Side-chain edits in a minibinder against the Still life WH1 domain

The target was the WH1 domain of Protein still life, isoform SIF type 1, from Drosophila melanogaster. Its site spanned a strand surface rich in aromatic residues, the adjoining loops and part of a helix.

Target sequence: RRDGHLLSSFRLWAEVFHVSASGAGTVKWQQVSEDLVPVNITCIQDSPECIFHITAYNSQVDKILDVRLVQPGTRIGQASECFVYWKDPMTNDTWGLNFTSPIDAKQFRECCSPSFKFS

Starting minibinder, 87 residues: GGERALRMVKERFEERGLERELRRLEYLVEKWGEDDEEMERLLLEVARRYLNGEISDDEFIIKFVKIIFEYSSYGEELKKLLEEILQ

Predicted structure:
Amino acid sequence: RRDGHLLSSFRLWAEVFHVSASGAGTVKWQQVSEDLVPVNITCIQDSPECIFHITAYNSQVDKILDVRLVQPGTRIGQASECFVYWKDPMTNDTWGLNFTSPIDAKQFRECCSPSFKFS
Amino acid sequence: GGERALRMVKERFEERGLERELRRLEYLVEKWGEDDEEMERLLLEVARRYLNGEISDDEFIIKFVKIIFEYSSYGEELKKLLEEILQ
Repeated sequence: RRDGHLLSSFRLWAEVFHVSASGAGTVKWQQVSEDLVPVNITCIQDSPECIFHITAYNSQVDKILDVRLVQPGTRIGQASECFVYWKDPMTNDTWGLNFTSPIDAKQFRECCSPSFKFS
Repeated sequence: GGERALRMVKERFEERGLERELRRLEYLVEKWGEDDEEMERLLLEVARRYLNGEISDDEFIIKFVKIIFEYSSYGEELKKLLEEILQ
């Protein structure tokens, strides 16, 4: 028997960017992926809050992105039609994903919504 | 630039169920595919290697996108937008 929960996983190709809240000196974006990497988004909890586990690895199999995005409550900003970003309230760091198309950016926002359903 | 390389691999992508990936690459070429002879040569070579089985589906996609970004102004435009967010 499969569980009746809407626990889902999908992957989108993106470049990964990061702003550290605790960085000394000028706050600035750092690209933490050398190339496009597969970004995995997994809904690991859908009640009482939706929790999305977002992970990515570089070519050396180091985990360069490993965050939880909680909904409702997380604002997902958009810098361009292909670039989305959000702040992690636990660390106050900001993460950004640069997708290859607006289709992927839209899919990310829709999949990370509290009412997301796979069709 | 890059339309020829995508036409070369279109049938293979369709056979392998990669239609969504193909549409994404088509968008990239339409938006960022500069008219550059060296870029075109590199993209055609990557397509040839893919069709000969030398590189995987994922390797083709990664190399294709990297070449397009390298020959375009997208990186500079994105950097500017990202700095605006921090202000």

All structures and binding outcomes were computed rather than measured. In the starting model, binder helix 5 lay across target Phe17, Trp29 and Phe83, helix 4 covered target Trp13, Asp35 and Leu36, and helix 2 met target Glu81 and the stretch from Ser101 to Gln107. This design was the initial running best.

E14K left predicted affinity about the same and was not kept. Neither glutamate nor lysine at this helix 1 position made steady contact with the target, which probably explains why reversing the charge mattered so little.

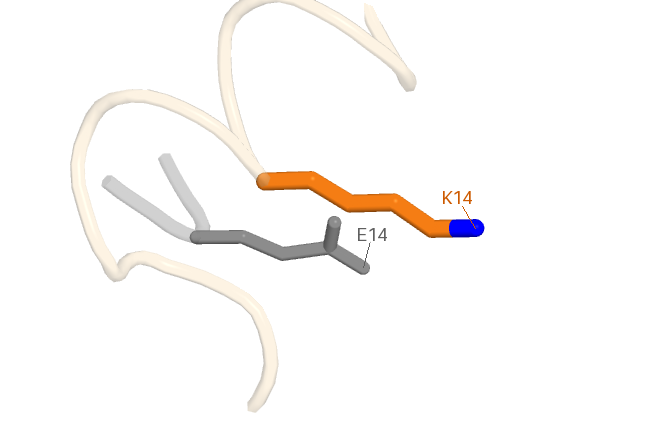
E14K is shown with the old side chain gray and the new one orange, while target residues, blue in these close-ups, are too distant to appear. In every panel, a dashed line is a polar contact in that particular model; a bond that most other predictions lack is treated as absent in the text.

I85D was predicted to bind far more tightly and became the running best. In helix 5, isoleucine had rested against target Trp29, Ala79 and Tyr85, whereas aspartate touched target Thr26. Elsewhere, binder Leu28 reached target Ser101, and binder Trp32 reached target Glu81 and Cys82. A polar residue here may have let the whole binder sit better, since the aspartate's own contact hardly explains the gain.

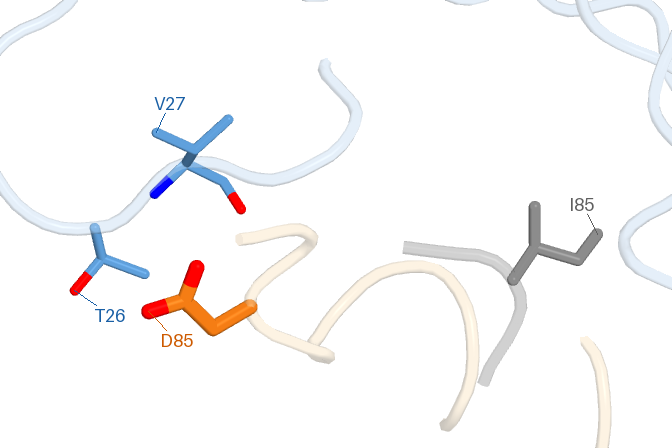
I85D is shown near target Thr26 and Val27, with the old binder overlaid on the new pose.

L86F slightly increased predicted affinity and was carried forward. Leucine at the end of helix 5 had contacted target Val27, Lys28 and Trp29. Phenylalanine kept the backbone hydrogen bond to Val27 and spread over target Val19, Trp29, Tyr85 and Thr94, a largely hydrophobic patch that plausibly suited a broad ring.

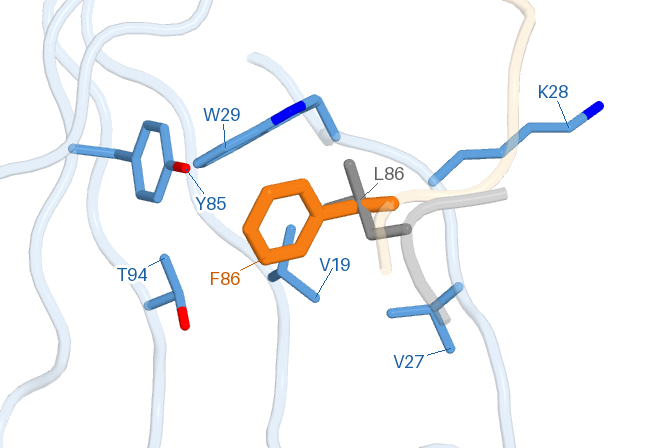
L86F is shown among target Val19, Val27, Trp29, Tyr85 and Thr94.

The predicted effect of I62L was strongly negative, so isoleucine stayed. It had packed from helix 4 against target Trp13 and Leu36, and with leucine the binder could not be placed reliably. The two residues are equal in size, which suggests that the branching of the side chain mattered.

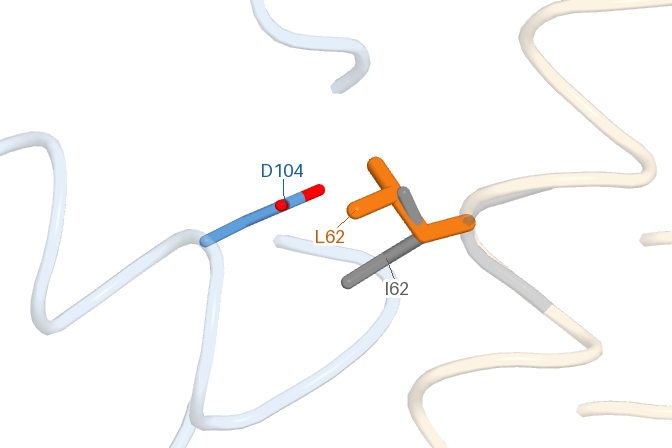
I62L is shown with target Asp104, the old binder superimposed on the new pose.

W32F was predicted to bind far more weakly and was dropped. The helix 2 tryptophan had covered target Glu81, Cys82 and Pro102, while the variant yielded no dependable complex. A smaller ring with no polar group may have been unable to span this partly polar patch.

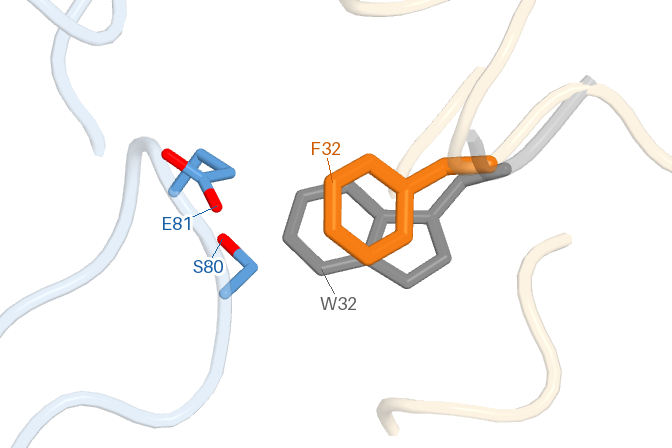
W32F is shown with target Ser80 and Glu81, the old binder overlaid on the new pose.

D85A sharply decreased predicted affinity and was not kept. Binder Asp85 only grazed target Val27 and Lys28 in the running best, yet alanine left the binding mode uncertain. Those faint contacts do not explain the loss, although it fits a preference for polarity at this position.

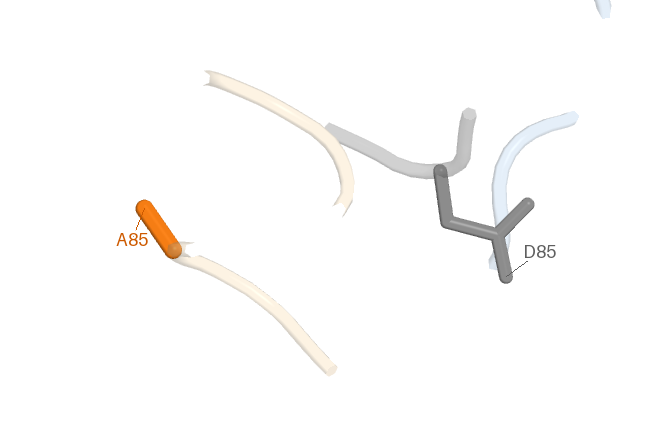
D85A is shown with the old binder overlaid on the new pose and no target residue close enough to draw.

Y27L, I62T and D85L together had a strongly negative predicted effect, and none was retained. Binder Tyr27 had lain against target Pro102 and Ile103, binder Ile62 against target Trp13 and Leu36, and binder Asp85 at the rim of the site. No trustworthy arrangement emerged, and the loss could not be assigned to any one edit.

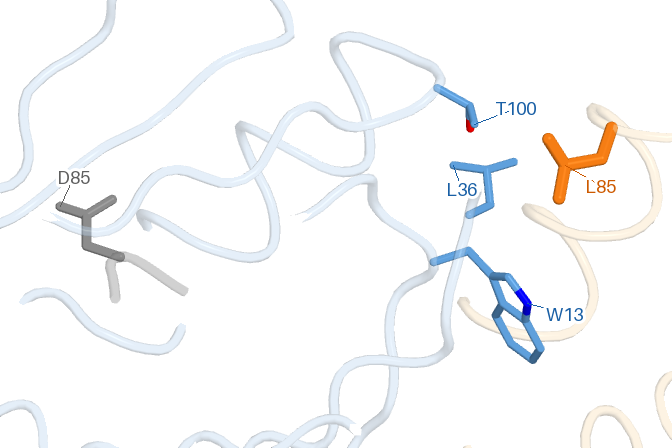
D85L is shown with target Trp13, Leu36 and Thr100, the old binder superimposed on the new pose.

W32Y was predicted to bind more weakly, so tryptophan remained. Tyrosine hydrogen-bonded to target Glu81 but gave up the broader packing, and the salt bridge from binder Lys31 to that glutamate disappeared. Taken with the phenylalanine result, this suggests that the large indole surface was useful and that a hydroxyl only partly made up for it.

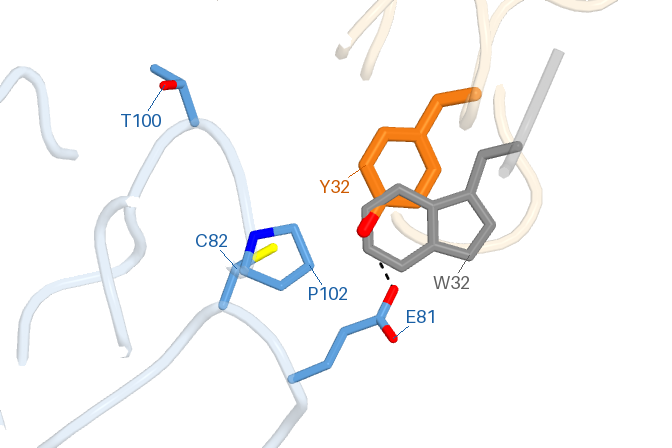
W32Y is shown beside target Glu81, Cys82, Thr100 and Pro102.

F69R made no appreciable difference to predicted affinity and was not adopted. This helix 4 position traded packing against target Thr100 for a salt bridge to target Glu15. The binder shifted, and helix 2 gained polar contacts while losing packing, changes that may have roughly cancelled.

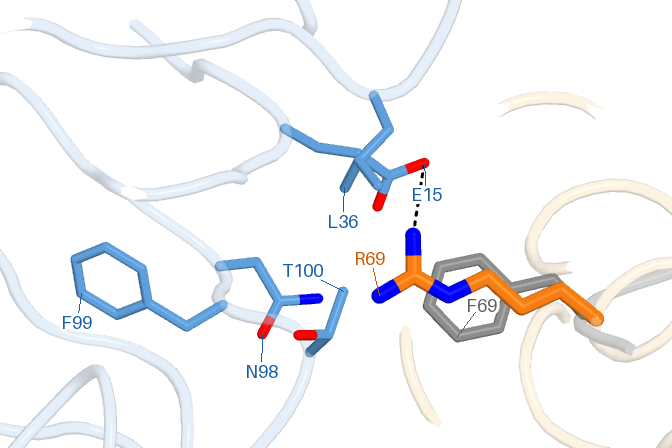
F69R is shown near target Glu15, Leu36 and Thr100, with the old binder overlaid on the new pose.

With L28T, predicted affinity decreased greatly, and the running best stood. Leucine in helix 2 had leaned on target Ser101, whereas the threonine variant had no convincing placement. Threonine is shorter and less favorable in helices, so either lost reach or a less stable helix could have been responsible.

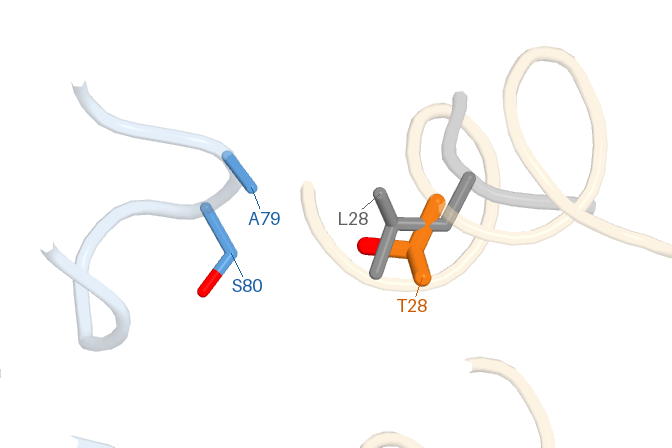
L28T is shown with target Ala79 and Ser80, the old binder superimposed on the new pose.

L81V was predicted to bind slightly more tightly and became the running best. Leucine in helix 5 had touched target Trp29, Ala79 and Phe83, of which valine retained only Ala79. Binder Glu77 now met target Ser80, though it also approached the like-charged target Glu81. These contacts do not clearly explain the small gain.

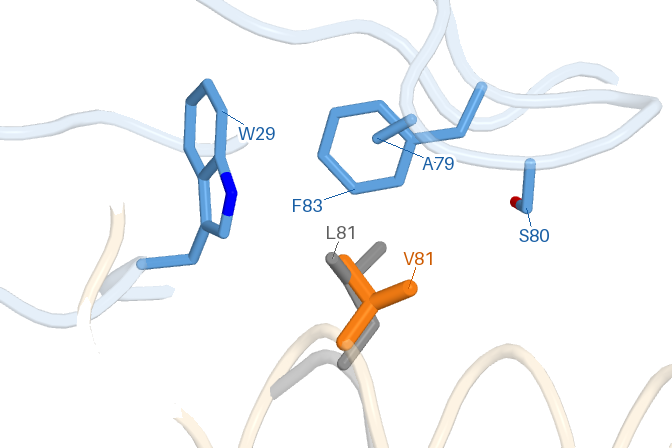
L81V is shown among target Trp29, Ala79, Ser80 and Phe83.

R20Q had an essentially neutral predicted effect and was set aside. The helix 2 arginine had only brushed target Leu12 and Gln107, and glutamine made no lasting contact. In this pose there was apparently little to lose.

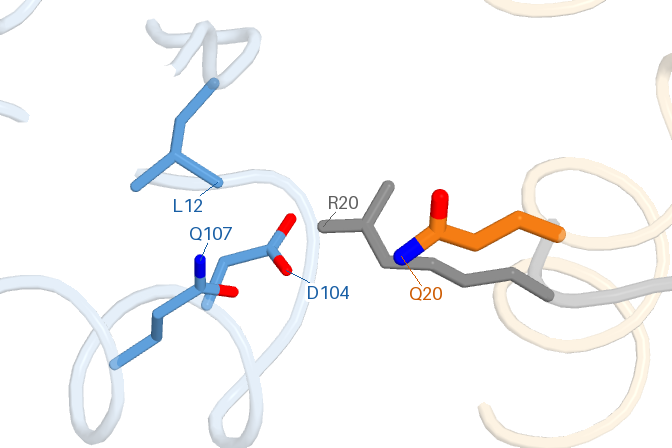
R20Q is shown near target Leu12, Asp104 and Gln107.

K80E, V81L and F86L together left predicted affinity about unchanged and were not carried forward. Binder position 80 had no steady target contact with either charge. The restored Leu81 regained target Trp29 and Phe83, and Leu86 again lay along target Val27, Lys28 and Trp29. Undoing two slight gains cost little in this combination, suggesting some latitude in hydrophobic size at both positions.

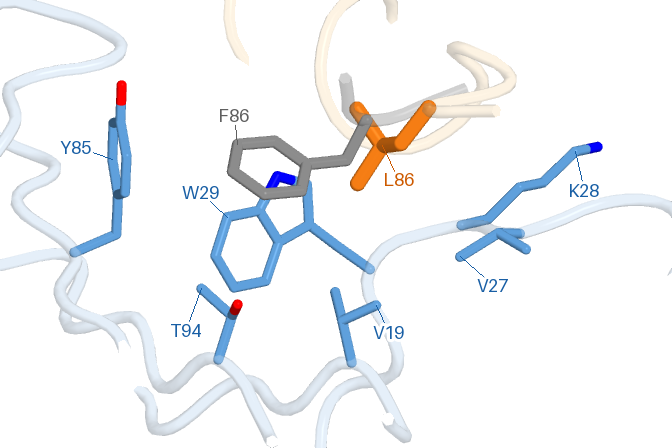
F86L is shown among target Val19, Val27, Lys28, Trp29 and Tyr85.

V65A, D85S and F86L together increased predicted affinity, and all three entered the running best. In helix 4, Val65 had touched target Thr100, whereas alanine met target Leu36. Binder Asp85, which by then contacted target Thr26 and formed a salt bridge with target Lys28, gave way to a serine that hydrogen-bonded to target Trp29 and rested against target Tyr85. Binder Leu86 exchanged the phenylalanine's wider reach for target Val27, Lys28 and Trp29. The pose shifted, and binder Tyr27 gained a hydrogen bond to target Glu81. Smaller side chains may have allowed a better fit, but no single edit could be credited.

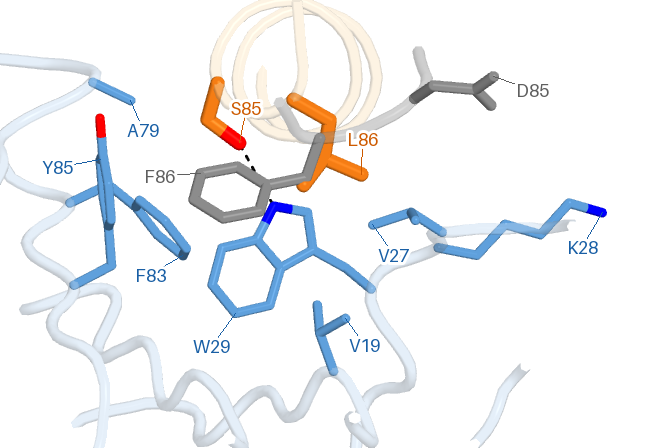
F86L and D85S are shown with target Val27, Lys28, Trp29, Phe83 and Tyr85.

L78H was predicted to bind far more weakly and was rejected. Leucine in helix 5 had packed against target Phe17 and Asn98. Histidine kept both, added target Phe83 and hydrogen-bonded to Asn98, while binder Tyr74 lost its hold on target Glu15. Burying a polar ring beside aromatic residues probably cost more than the new bond returned.

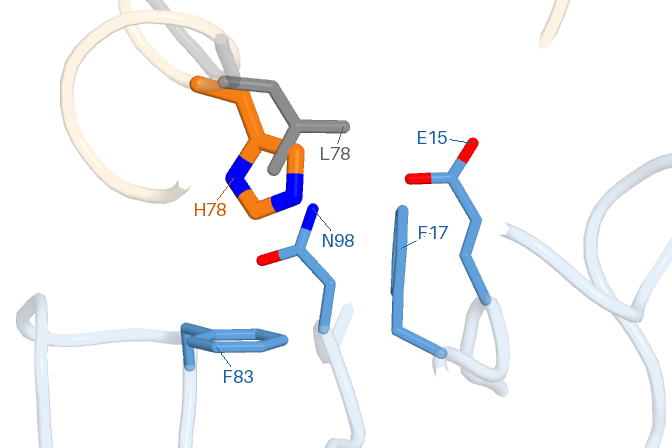
L78H is shown among target Glu15, Phe17, Phe83 and Asn98.

Y27S caused a large decrease in predicted affinity, so tyrosine stayed. From helix 2, its hydroxyl had bonded to target Glu81 while it packed along target Thr100, Ser101 and Pro102. Serine only skimmed Thr100 and Ser101, and was presumably too short for either role.

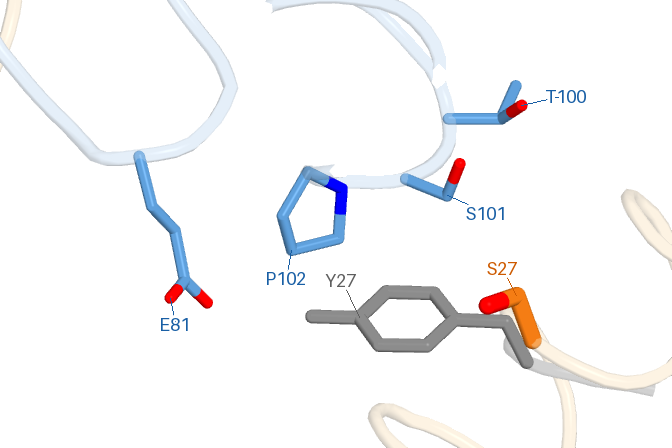
Y27S is shown beside target Glu81, Thr100, Ser101 and Pro102.

The predicted effect of L78T was strongly negative, and leucine was retained. Threonine hydrogen-bonded to target Asn98 but lost the packing against that residue and target Phe17. As with histidine, a new bond did not compensate, pointing to a need for a hydrophobic side chain here.

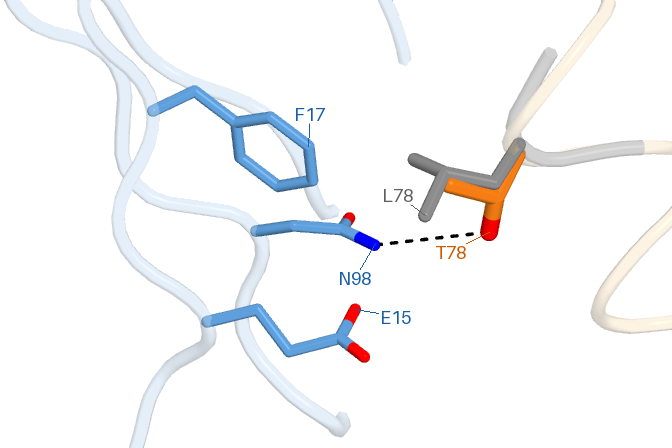
L78T is shown near target Glu15, Phe17 and Asn98.

F69R, now made on the newer running best, was predicted to bind far more weakly and was discarded. Phenylalanine had contacted target Leu36, and arginine kept that contact while again pairing with target Glu15. However, binder Arg20 lost its salt bridge to target Asp104, and binder Leu28 and Leu78 lost some packing. The contrast with the earlier neutral result suggests that tolerance for arginine depended on the surrounding residues and pose.

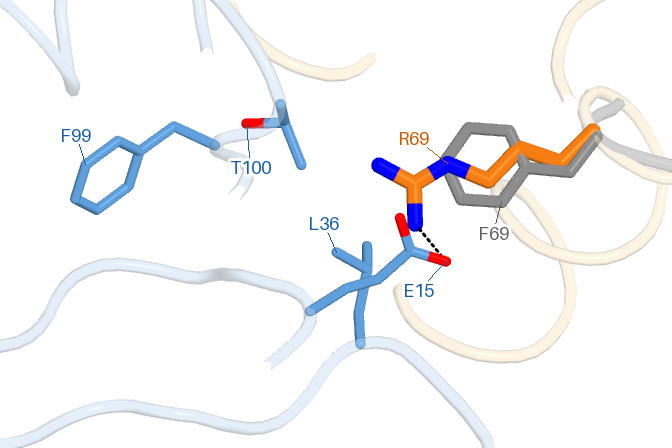
F69R is shown with target Glu15, Leu36, Phe99 and Thr100.

R24N was predicted to bind more tightly and became the running best. The helix 2 arginine had hydrogen-bonded to target Ser101, touched Ile103 and formed a salt bridge with Asp104. Asparagine instead hydrogen-bonded to target Thr100, Ser101 and Asp104 and nestled against Thr100. Its compact amide, which can both donate and accept hydrogen bonds, probably suited this polar junction of loop and helix.

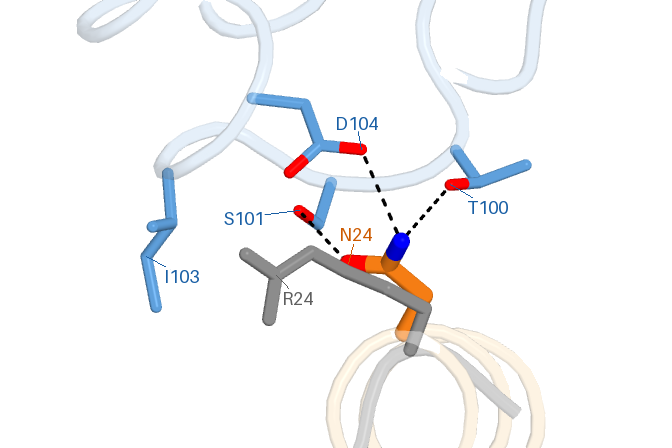
R24N is shown among target Thr100, Ser101, Ile103 and Asp104.

That variant was the overall best and was predicted to bind far more tightly than the start, with a confidently modelled interface. It differed from the start by R24N, V65A, L81V and I85S.

Final sequence: GGERALRMVKERFEERGLERELRNLEYLVEKWGEDDEEMERLLLEVARRYLNGEISDDEFIIKFAKIIFEYSSYGEELKKVLEESLQ

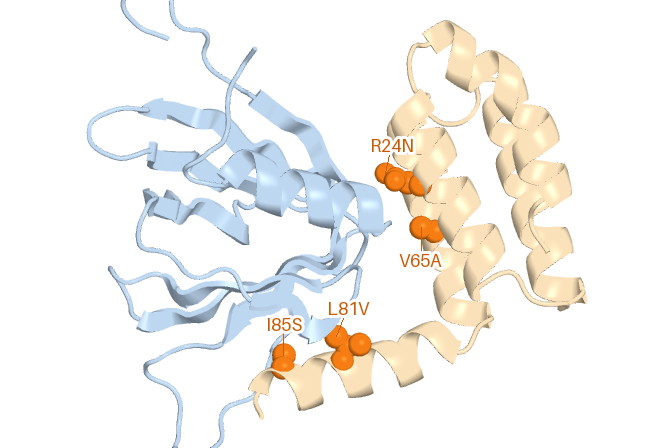
The whole final complex is shown with the target pale blue, the binder pale orange and the side chains that differ from the start as orange spheres.

On binder helix 2, the predictions favored a short amide at position 24 facing target Thr100, Ser101 and Asp104, and a tyrosine at 27 reaching target Glu81 and Pro102, along with leucine at 28 and tryptophan at 32. On helix 4 they favored isoleucine at 62 against target Trp13 and phenylalanine at 69 against target Leu36, with alanine at 65 supported only as part of a combination. Salt bridges from binder Lys31, Asp58 and Lys66 to target Glu81, Arg11 and Asp35, respectively, were present in the model, but those binder positions were never edited.

On helix 5, the predictions favored hydrophobic residues over the target's aromatic surface: leucine at 78, valine by a small margin at 81, and leucine or phenylalanine at 86, around the unedited Leu82. Binder position 85 fared best with a small polar residue, aspartate or serine. The predictions argued against nonpolar residues at 85, polar ones at 78, leucine at 62, arginine at 69 in the later pose, and smaller side chains at 27, 28 or 32. An added hydrogen bond or salt bridge was not enough by itself to raise predicted affinity.